# A minibinder against a pyridoxamine 5'-phosphate oxidase N-terminal domain protein

This site mixes exposed hydrophobic side chains with lysines on a largely helical surface, so a binder has to cover nonpolar carbon while accommodating positive charge. The target is a pyridoxamine 5'-phosphate oxidase N-terminal domain-containing protein from the Microgenomates group. All structures and binding outcomes here are predicted, and none is measured.

Target sequence: MDLKKLIKDYLKETNLMQIATAKGNKPWIASVWFAYDSAFNLYFISRFNRRHSLEIAKNPHVAGAIVKPHKTLGDKTRGLQFEGECHEVKGVELVKAFAIFAKRFPTVTKFILSPKDIVEGVTDHHFYKVVPSQIVLFDEVNFPDQSRRELNL

Starting binder, 63 residues: MKKPNYSLEEIAKSALEVFDDDDDDDDEVVEIILQFFRLLNGSPITLEEVRREYNYLKYIRRQ

Structure prediction before any mutation:
């Protein structure tokens, strides 16, 4: 059972993540829709003037979690945690970020946000990329005895 | 500061890293490449030029 495959499967099953940012020792958390690539980078769109976006611009260190709802305490659970660096996507890297996000969320890119809006910055919505340094899988289904598994990147 | 021009090849390769051609609509991908080329470079390009590069890159990837 391959840890990278199990993490990729969980990313495929989920669409929202909580991303944690900080200003000094004061933490913040926001919920964002995400897409991902084969290297486990995470992509999201946010308004540049939101608190988490402003904090990322000053401090790229982030953490986060991706957890599907569970019905009750005691259920076998799965979830992801991660840490890494987050940067706004600019220049030619916007092509890949747009493509990844559009492939996962075609309605948003077709009806809400055009390439022109993204590249020219005429919208307040910007692309962000998280490059994780560690992803932790918690998986009581596949690993009942040692459910916490670490992937260092 | 003025950003350097980005080649058609560079932009098309970036898109094709994501749109591997099983279920992807060729016309939609070509349009994405066209739009980013025009916007990032501030210069004209024809649909025909983009489609030619797109088709070439897909052909060499299959070899």
């Amino acid at each position: 059972m391959d840890l990278k495959k199990l993490i990729k499967d969980y990313l495929k099953e989920t669409n929202l993540m909580q991303i944690a940012t900080a200003k000094g020792n004061k933490p913040w958390i926001a919920s964002v829709w995400f897409a991902y690539d084969s290297a486990f980078n995470l992509y999201f769109i946010s308004r540049f003037n939101r608190r988490h976006s402003l904090e990322i611009a000053k401090n790229p260190h982030v953490a986060g979690a991706i957890v599907k709802p569970h019905k009750t305490l005691g259920d076998k659970t799965r979830g992801l945690q991660f840490e890494g660096e987050c940067h706004e996507v600019k220049g030619v890297e916007l092509v890949k970020a747009f493509a990844i996000f559009a492939k996962r969320f075609p309605t948003v890119t077709k009806f809400i946000l055009s390439p022109k809006d993204i590249v020219e910055g005429v919208t307040d919505h910007h692309f962000y990329k998280v490059v994780p340094s560690q992803i932790v899988l918690f998986d009581e289904v596949n690993f009942p005895d040692q459910s916490r598994r670490e992937l260092n990147l | 500061m003025k950003k350097p021009n980005y080649s058609l090849e560079e932009i098309a390769k970036s898109a094709l890293e994501v749109f591997d051609d099983d279920d992807d609509d060729d016309d939609e991908v070509v349009e994405i490449i066209l739009q980013f080329f025009r916007l990032l470079n501030g210069s004209p390009i024809t649909l025909e030029e983009v489609r030619r590069e797109y088709n070439y890159l897909k052909y060499i990837r299959r070899q």

The binder presents two helices and the acidic loop between them. Each round mutates the reference, meaning the best design so far, and is compared with it.

## The helices and their flanking loops

Round 1 changes binder leucine 39 to alanine. The leucine, in helix 2, lies against the target's Pro115, Lys116, Val119 and Glu120. The variant's predicted engagement with the target intensifies greatly, and it becomes the reference. Ala39 reaches only Lys116 and Val119, so the gain may come from relieving crowding and letting the helix settle.

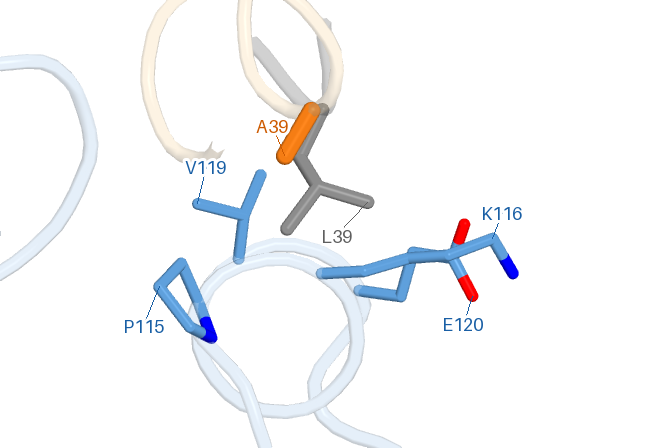
Leucine 39 to alanine beside Pro115, Lys116, Val119 and Glu120, with the old side chain gray, the new one orange and target residues blue. Each close-up shows one of several predicted models, with close polar atoms joined by dashes; a bond that most other predictions lack is treated as absent in the text.

Round 2 changes alanine 15 to glutamate in helix 1, where the alanine only grazes target Val95. One would expect this variant to bind far more weakly than the reference, and it is dropped. Glu15 presses on Val95, and binder Ala39 loses target Lys116. A carboxylate against a valine probably sheds water without gaining a polar partner.

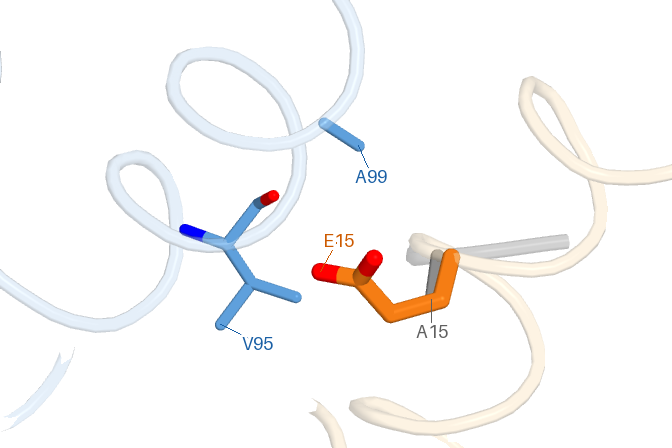
Alanine 15 to glutamate near target Val95 and Ala99.

Round 3 examines phenylalanine 19 to lysine, replacing a loop residue that rests on target Ala99 and Lys103. Predicted binding is sharply diminished, so Phe19 stays. The variant has no reliable placement on the target. Plausibly, the mutation both removes nonpolar cover and brings a positive charge close to Lys103.

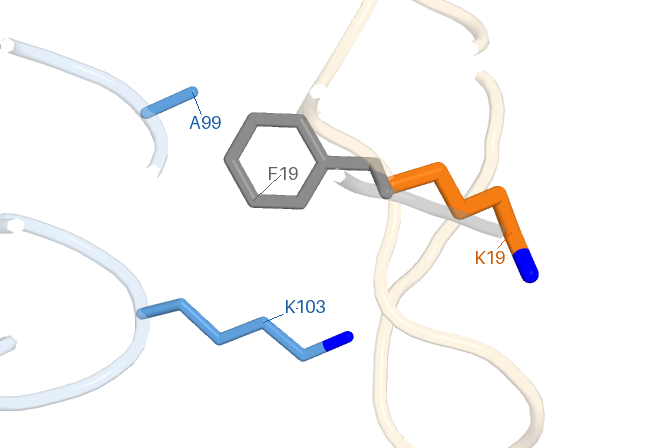
Phenylalanine 19 to lysine, overlaid on the earlier pose, with target Ala99 and Lys103.

Round 4 changes lysine 3 to valine, at a position near the binder's N-terminus with no lasting target contact. Predicted engagement remains about steady, and the reference is unchanged. Val3 also stays clear of the target, which likely explains the indifference.

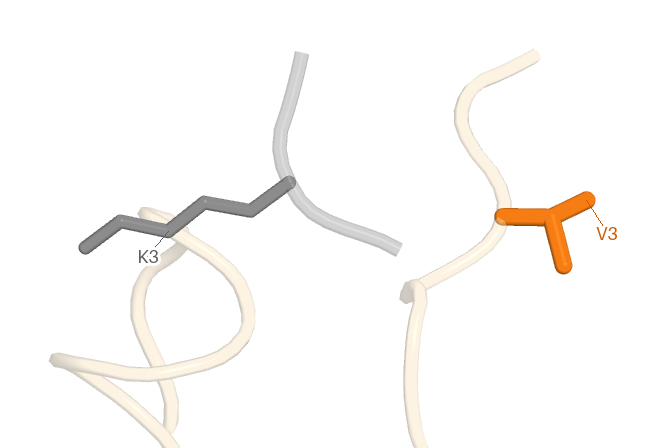
Lysine 3 to valine, with the old binder overlaid on the new pose and no target residue close enough to draw.

Round 5 combines glutamate 17 to arginine with aspartate 24 to glutamate. The original residues form salt bridges with target Lys96 and Lys103, respectively. One would expect much weaker binding, and the pair is discarded. No dependable pose emerges. Reversing the charge facing Lys96 is the likelier cause, but the round does not separate the mutations.

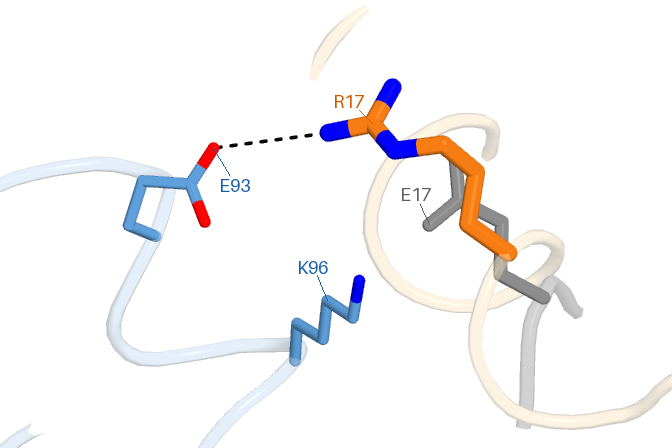
Glutamate 17 to arginine beside target Glu93 and Lys96.

## The faces of the two helices

Round 6 examines isoleucine 32 to tryptophan, where helix 2 meets target Phe98. Modelled binding is diminished, and Ile32 remains. Trp32 still touches Phe98 and extends to Ala102, so the contacts alone do not explain the decline. The rigid indole may simply fit less comfortably.

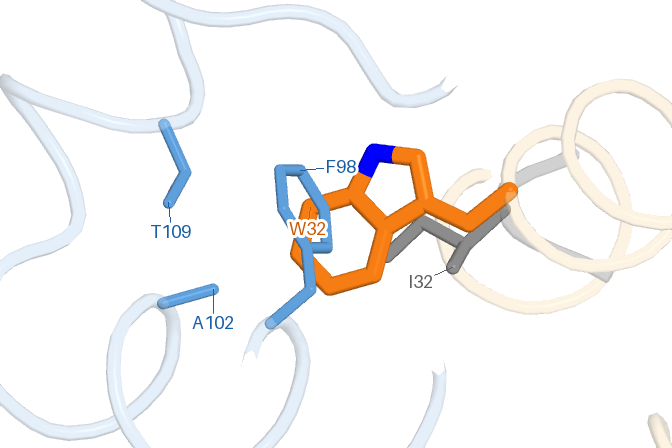
Isoleucine 32 to tryptophan near target Phe98, Ala102 and Thr109.

Round 7 changes serine 14 to glutamine, at a helix 1 position touching target Val95. Predicted engagement intensifies, and Gln14 joins Ala39 in the reference. The glutamine contacts both Val95 and Lys96, although binder Glu10 loses target Val92. Its longer chain probably covers more surface while leaving the polar tip accessible to water.

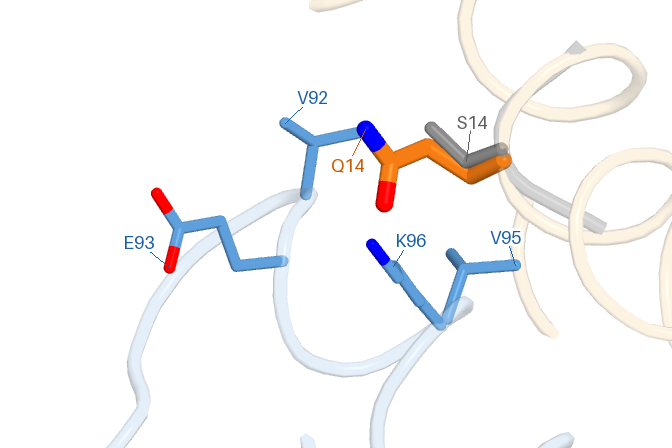
Serine 14 to glutamine with target Val92, Glu93, Val95 and Lys96.

Round 8 pairs isoleucine 32 to threonine with phenylalanine 36 to tyrosine. Ile32 touches target Phe98, while Phe36 nestles among Leu94, Val95, Phe98, Pro115 and Val119. One would expect far weaker binding than for the reference, which stands. The complex cannot be modelled with confidence. Each mutation brings a hydroxyl to a nonpolar surface, and either or both could be responsible.

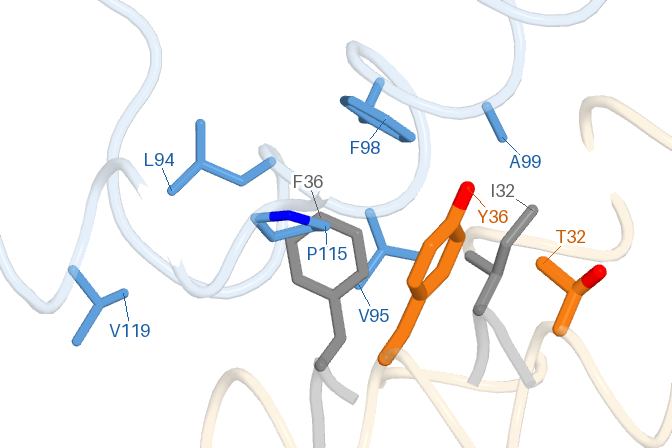
Isoleucine 32 to threonine and phenylalanine 36 to tyrosine, with target Leu94, Val95, Phe98, Ala99, Pro115 and Val119.

Round 9 examines phenylalanine 36 to isoleucine alone, in that same hydrophobic pocket. Predicted binding is greatly diminished, so Phe36 is kept. Ile36 reaches only target Val95 and Phe98. Binder Glu10 regains Val92, but Gln14 leaves Lys96, and the salt bridges from binder Asp20 to Lys103 and Glu28 to Lys110 disappear. Hydrophobicity alone seems insufficient without the ring's reach and shape.

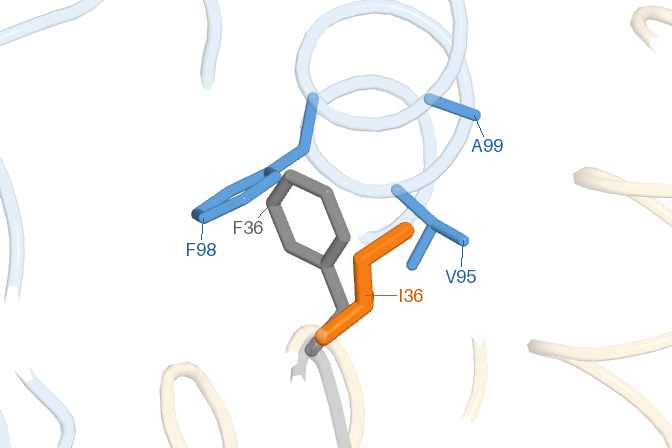
Phenylalanine 36 to isoleucine, with the old binder overlaid on the new pose, near target Val95, Phe98 and Ala99.

Round 10 changes alanine 39 to tyrosine. In the current reference, the alanine touches just target Val119. Engagement is predicted to fade, and Ala39 stays. Tyr39 adds target Lys116, but binder Leu40 loses Val92. With alanine favored over both leucine and tyrosine, bulk here probably hinders the seating of helix 2.

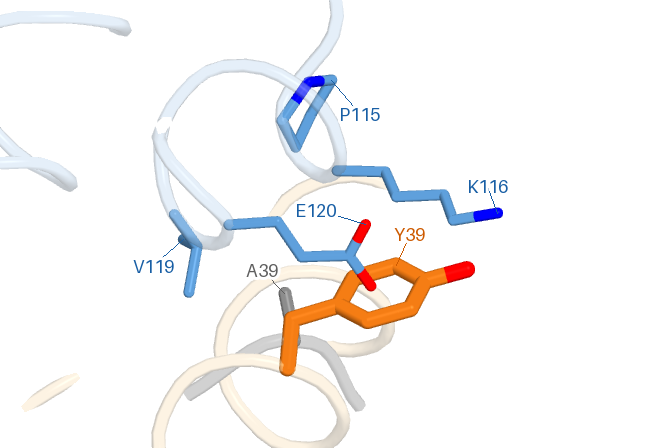
Alanine 39 to tyrosine beside target Pro115, Lys116, Val119 and Glu120.

Round 11 changes valine 18 to threonine. The valine contacts target Lys96, Ala99, Ile100 and Lys103, with a backbone hydrogen bond to the last. One would expect much weaker binding, and Val18 is retained. Thr18 keeps that bond, Ala99 and Ile100, but loses the packing on both lysines. Binder Glu17 now leans on Lys96, and Asp20 loses its salt bridge. Since the two side chains are similar in shape, polarity is the likely problem.

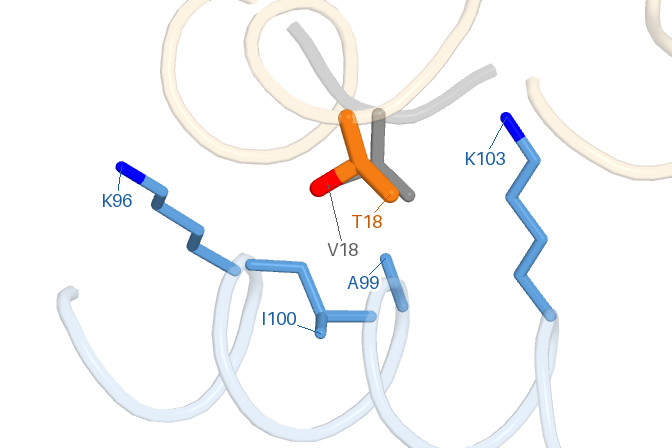
Valine 18 to threonine among target Lys96, Ala99, Ile100 and Lys103.

Round 12 examines tyrosine 6 to phenylalanine together with alanine 15 to leucine. Tyr6 rests on target Val92, and Ala15 skims Val95. Computed binding is strongly diminished, and neither mutation is kept. Phe6 touches Gly91 and Val92, Leu15 meets Val95, and binder Glu17 packs against Lys96. However, binder Phe19 leaves Ala99, and the Asp20 and Glu28 salt bridges break. Crowding at position 15 would fit round 2 as well, though the missing tyrosine hydroxyl could also matter.

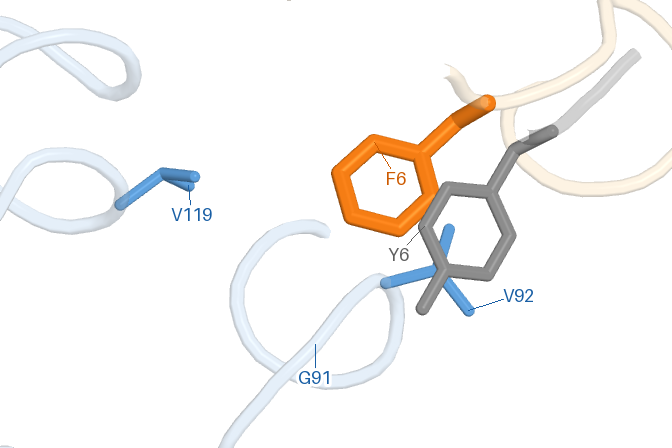
Tyrosine 6 to phenylalanine near target Gly91, Val92 and Val119.

Round 13 changes phenylalanine 36 to lysine, in the pocket lined by target Leu94, Val95, Phe98, Pro115 and Val119. Predicted engagement fades drastically, leaving the reference as it is. No trustworthy pose is found. Lysine would lose the ring's fit, as isoleucine does, and would probably bury an unpaired charge too.

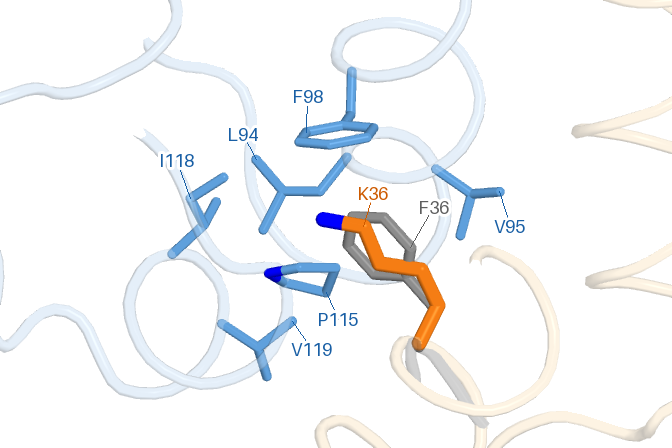
Phenylalanine 36 to lysine, overlaid on the earlier pose, among target Leu94, Val95, Phe98, Pro115, Ile118 and Val119.

Round 14 changes isoleucine 11 to lysine, where helix 1 covers target Val95. One would expect far weaker binding, so Ile11 stays. The variant's position on the target is uncertain. A charge probably suits Val95 poorly, and it may also disturb packing between the binder's own helices.

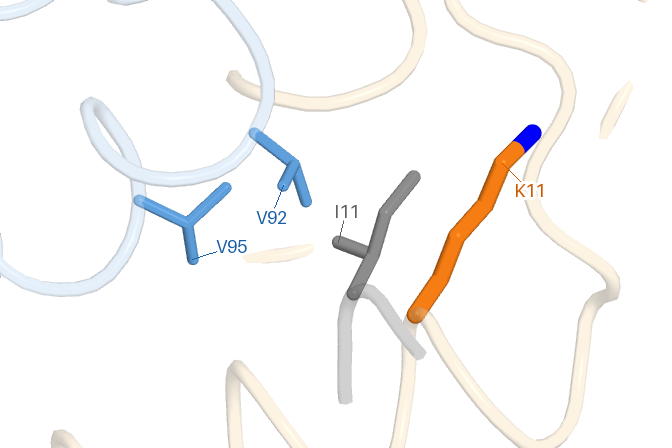
Isoleucine 11 to lysine, overlaid on the earlier pose, near target Val92 and Val95.

Round 15 examines valine 18 to tryptophan, at the position cradled by target Lys96, Ala99, Ile100 and Lys103. Predicted binding is heavily diminished, and the valine remains. Trp18 keeps Ile100 but otherwise reaches toward the target's Tyr36 and Asp37, and the backbone hydrogen bond is gone. Binder Glu17 gains packing on Lys96, while Phe19 and Asp20 lose Lys103 and Glu28 loses Lys110. Taken with threonine, this suggests a spot that needs a side chain both compact and nonpolar.

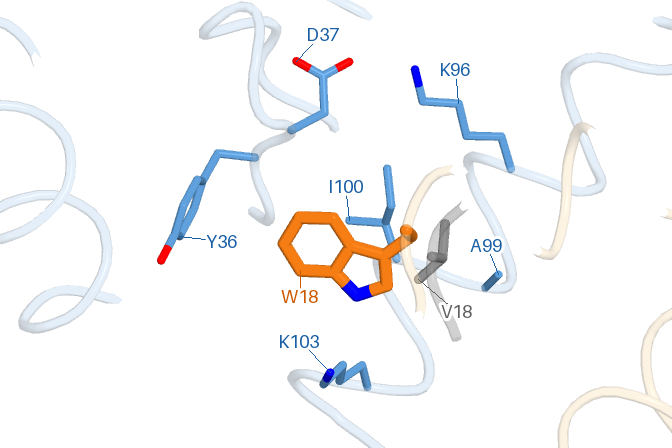
Valine 18 to tryptophan with target Tyr36, Asp37, Lys96, Ala99, Ile100 and Lys103.

## Position 40 and the acidic loop

Round 16 changes leucine 40 to glutamate. The leucine spans target Gly91, Val92 and Val119. Modelled engagement fades steeply, and the mutation is set aside. Glu40 holds only Val119. Binder Ile32 picks up target Ala99, but Phe19 loses it, and the Asp20 and Glu28 salt bridges go. The carboxylate likely finds no partner on this nonpolar patch.

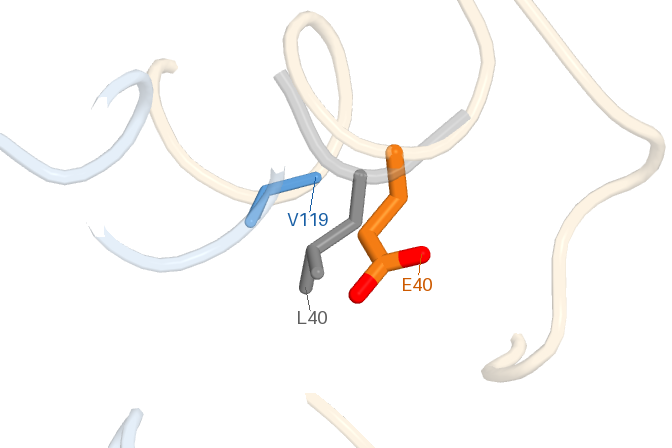
Leucine 40 to glutamate, with the old binder overlaid on the new pose, beside target Val119.

Round 17 combines aspartate 24 to glutamate with leucine 40 to phenylalanine. Asp24 pairs with target Lys103, and Leu40 covers Gly91, Val92 and Val119. One would expect this variant to bind more tightly than the reference, and both mutations are adopted. Phe40 keeps the leucine's contacts and adds Val95. Glu24 has no persistent target contact, and binder Asp23 replaces Asp20 as a partner for Lys103. Binder Glu17 also packs against Lys96, and Ile32 against Ala99. Fuller nonpolar coverage by the ring is a plausible reason, but neither mutation is tested alone.

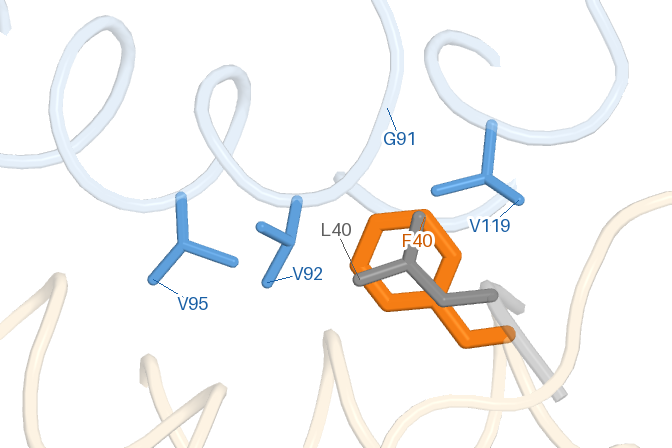
Leucine 40 to phenylalanine against target Gly91, Val92, Val95 and Val119.

## What the predictions favor at this site

The best design is that of round 17, carrying Gln14, Glu24, Ala39 and Phe40. Its interface is modelled with confidence, and it is predicted to bind far better than the starting binder.

Final binder: MKKPNYSLEEIAKQALEVFDDDDEDDDEVVEIILQFFRAFNGSPITLEEVRREYNYLKYIRRQ

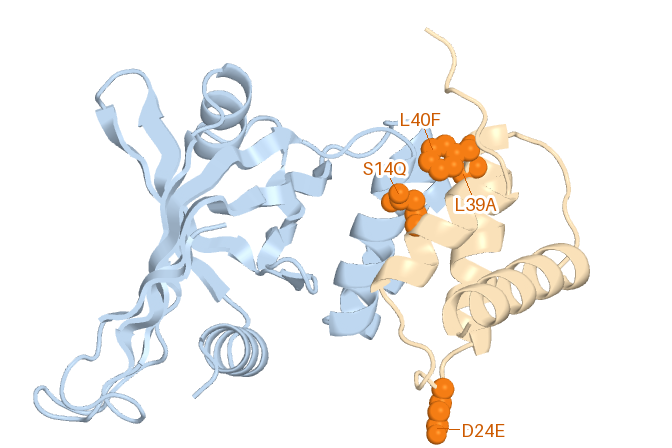
The final complex, with the target pale blue, the binder pale orange and side chains that differ from the start as orange spheres.

The predictions favor a hydrophobic center built on binder Phe36, in the pocket of target Leu94, Val95, Phe98, Pro115 and Val119. Around it, the binder places Ile11 on Val95, Ile32 on Phe98 and Ala99, and a large nonpolar residue at position 40 across Gly91, Val92 and Val119. Compact Val18 suits Ala99 and Ile100, with Phe19 alongside on Lys103. Position 39 does best small, as position 15 probably does, while position 14 benefits from glutamine's reach.

At the rim, the favored design offers acids to the target's lysines: Glu17 to Lys96, Glu28 to Lys110, and a loop aspartate to Lys103. The identity of that aspartate appears flexible.

The predictions argue against charges at binder positions 11, 15, 36 and 40, lysine at 19, a hydroxyl at 18, a smaller aliphatic residue at 36, and large rings at 18, 32 and 39. They favor matching each side chain to the space and polarity available, since extra contacts alone do not reliably improve modelled binding.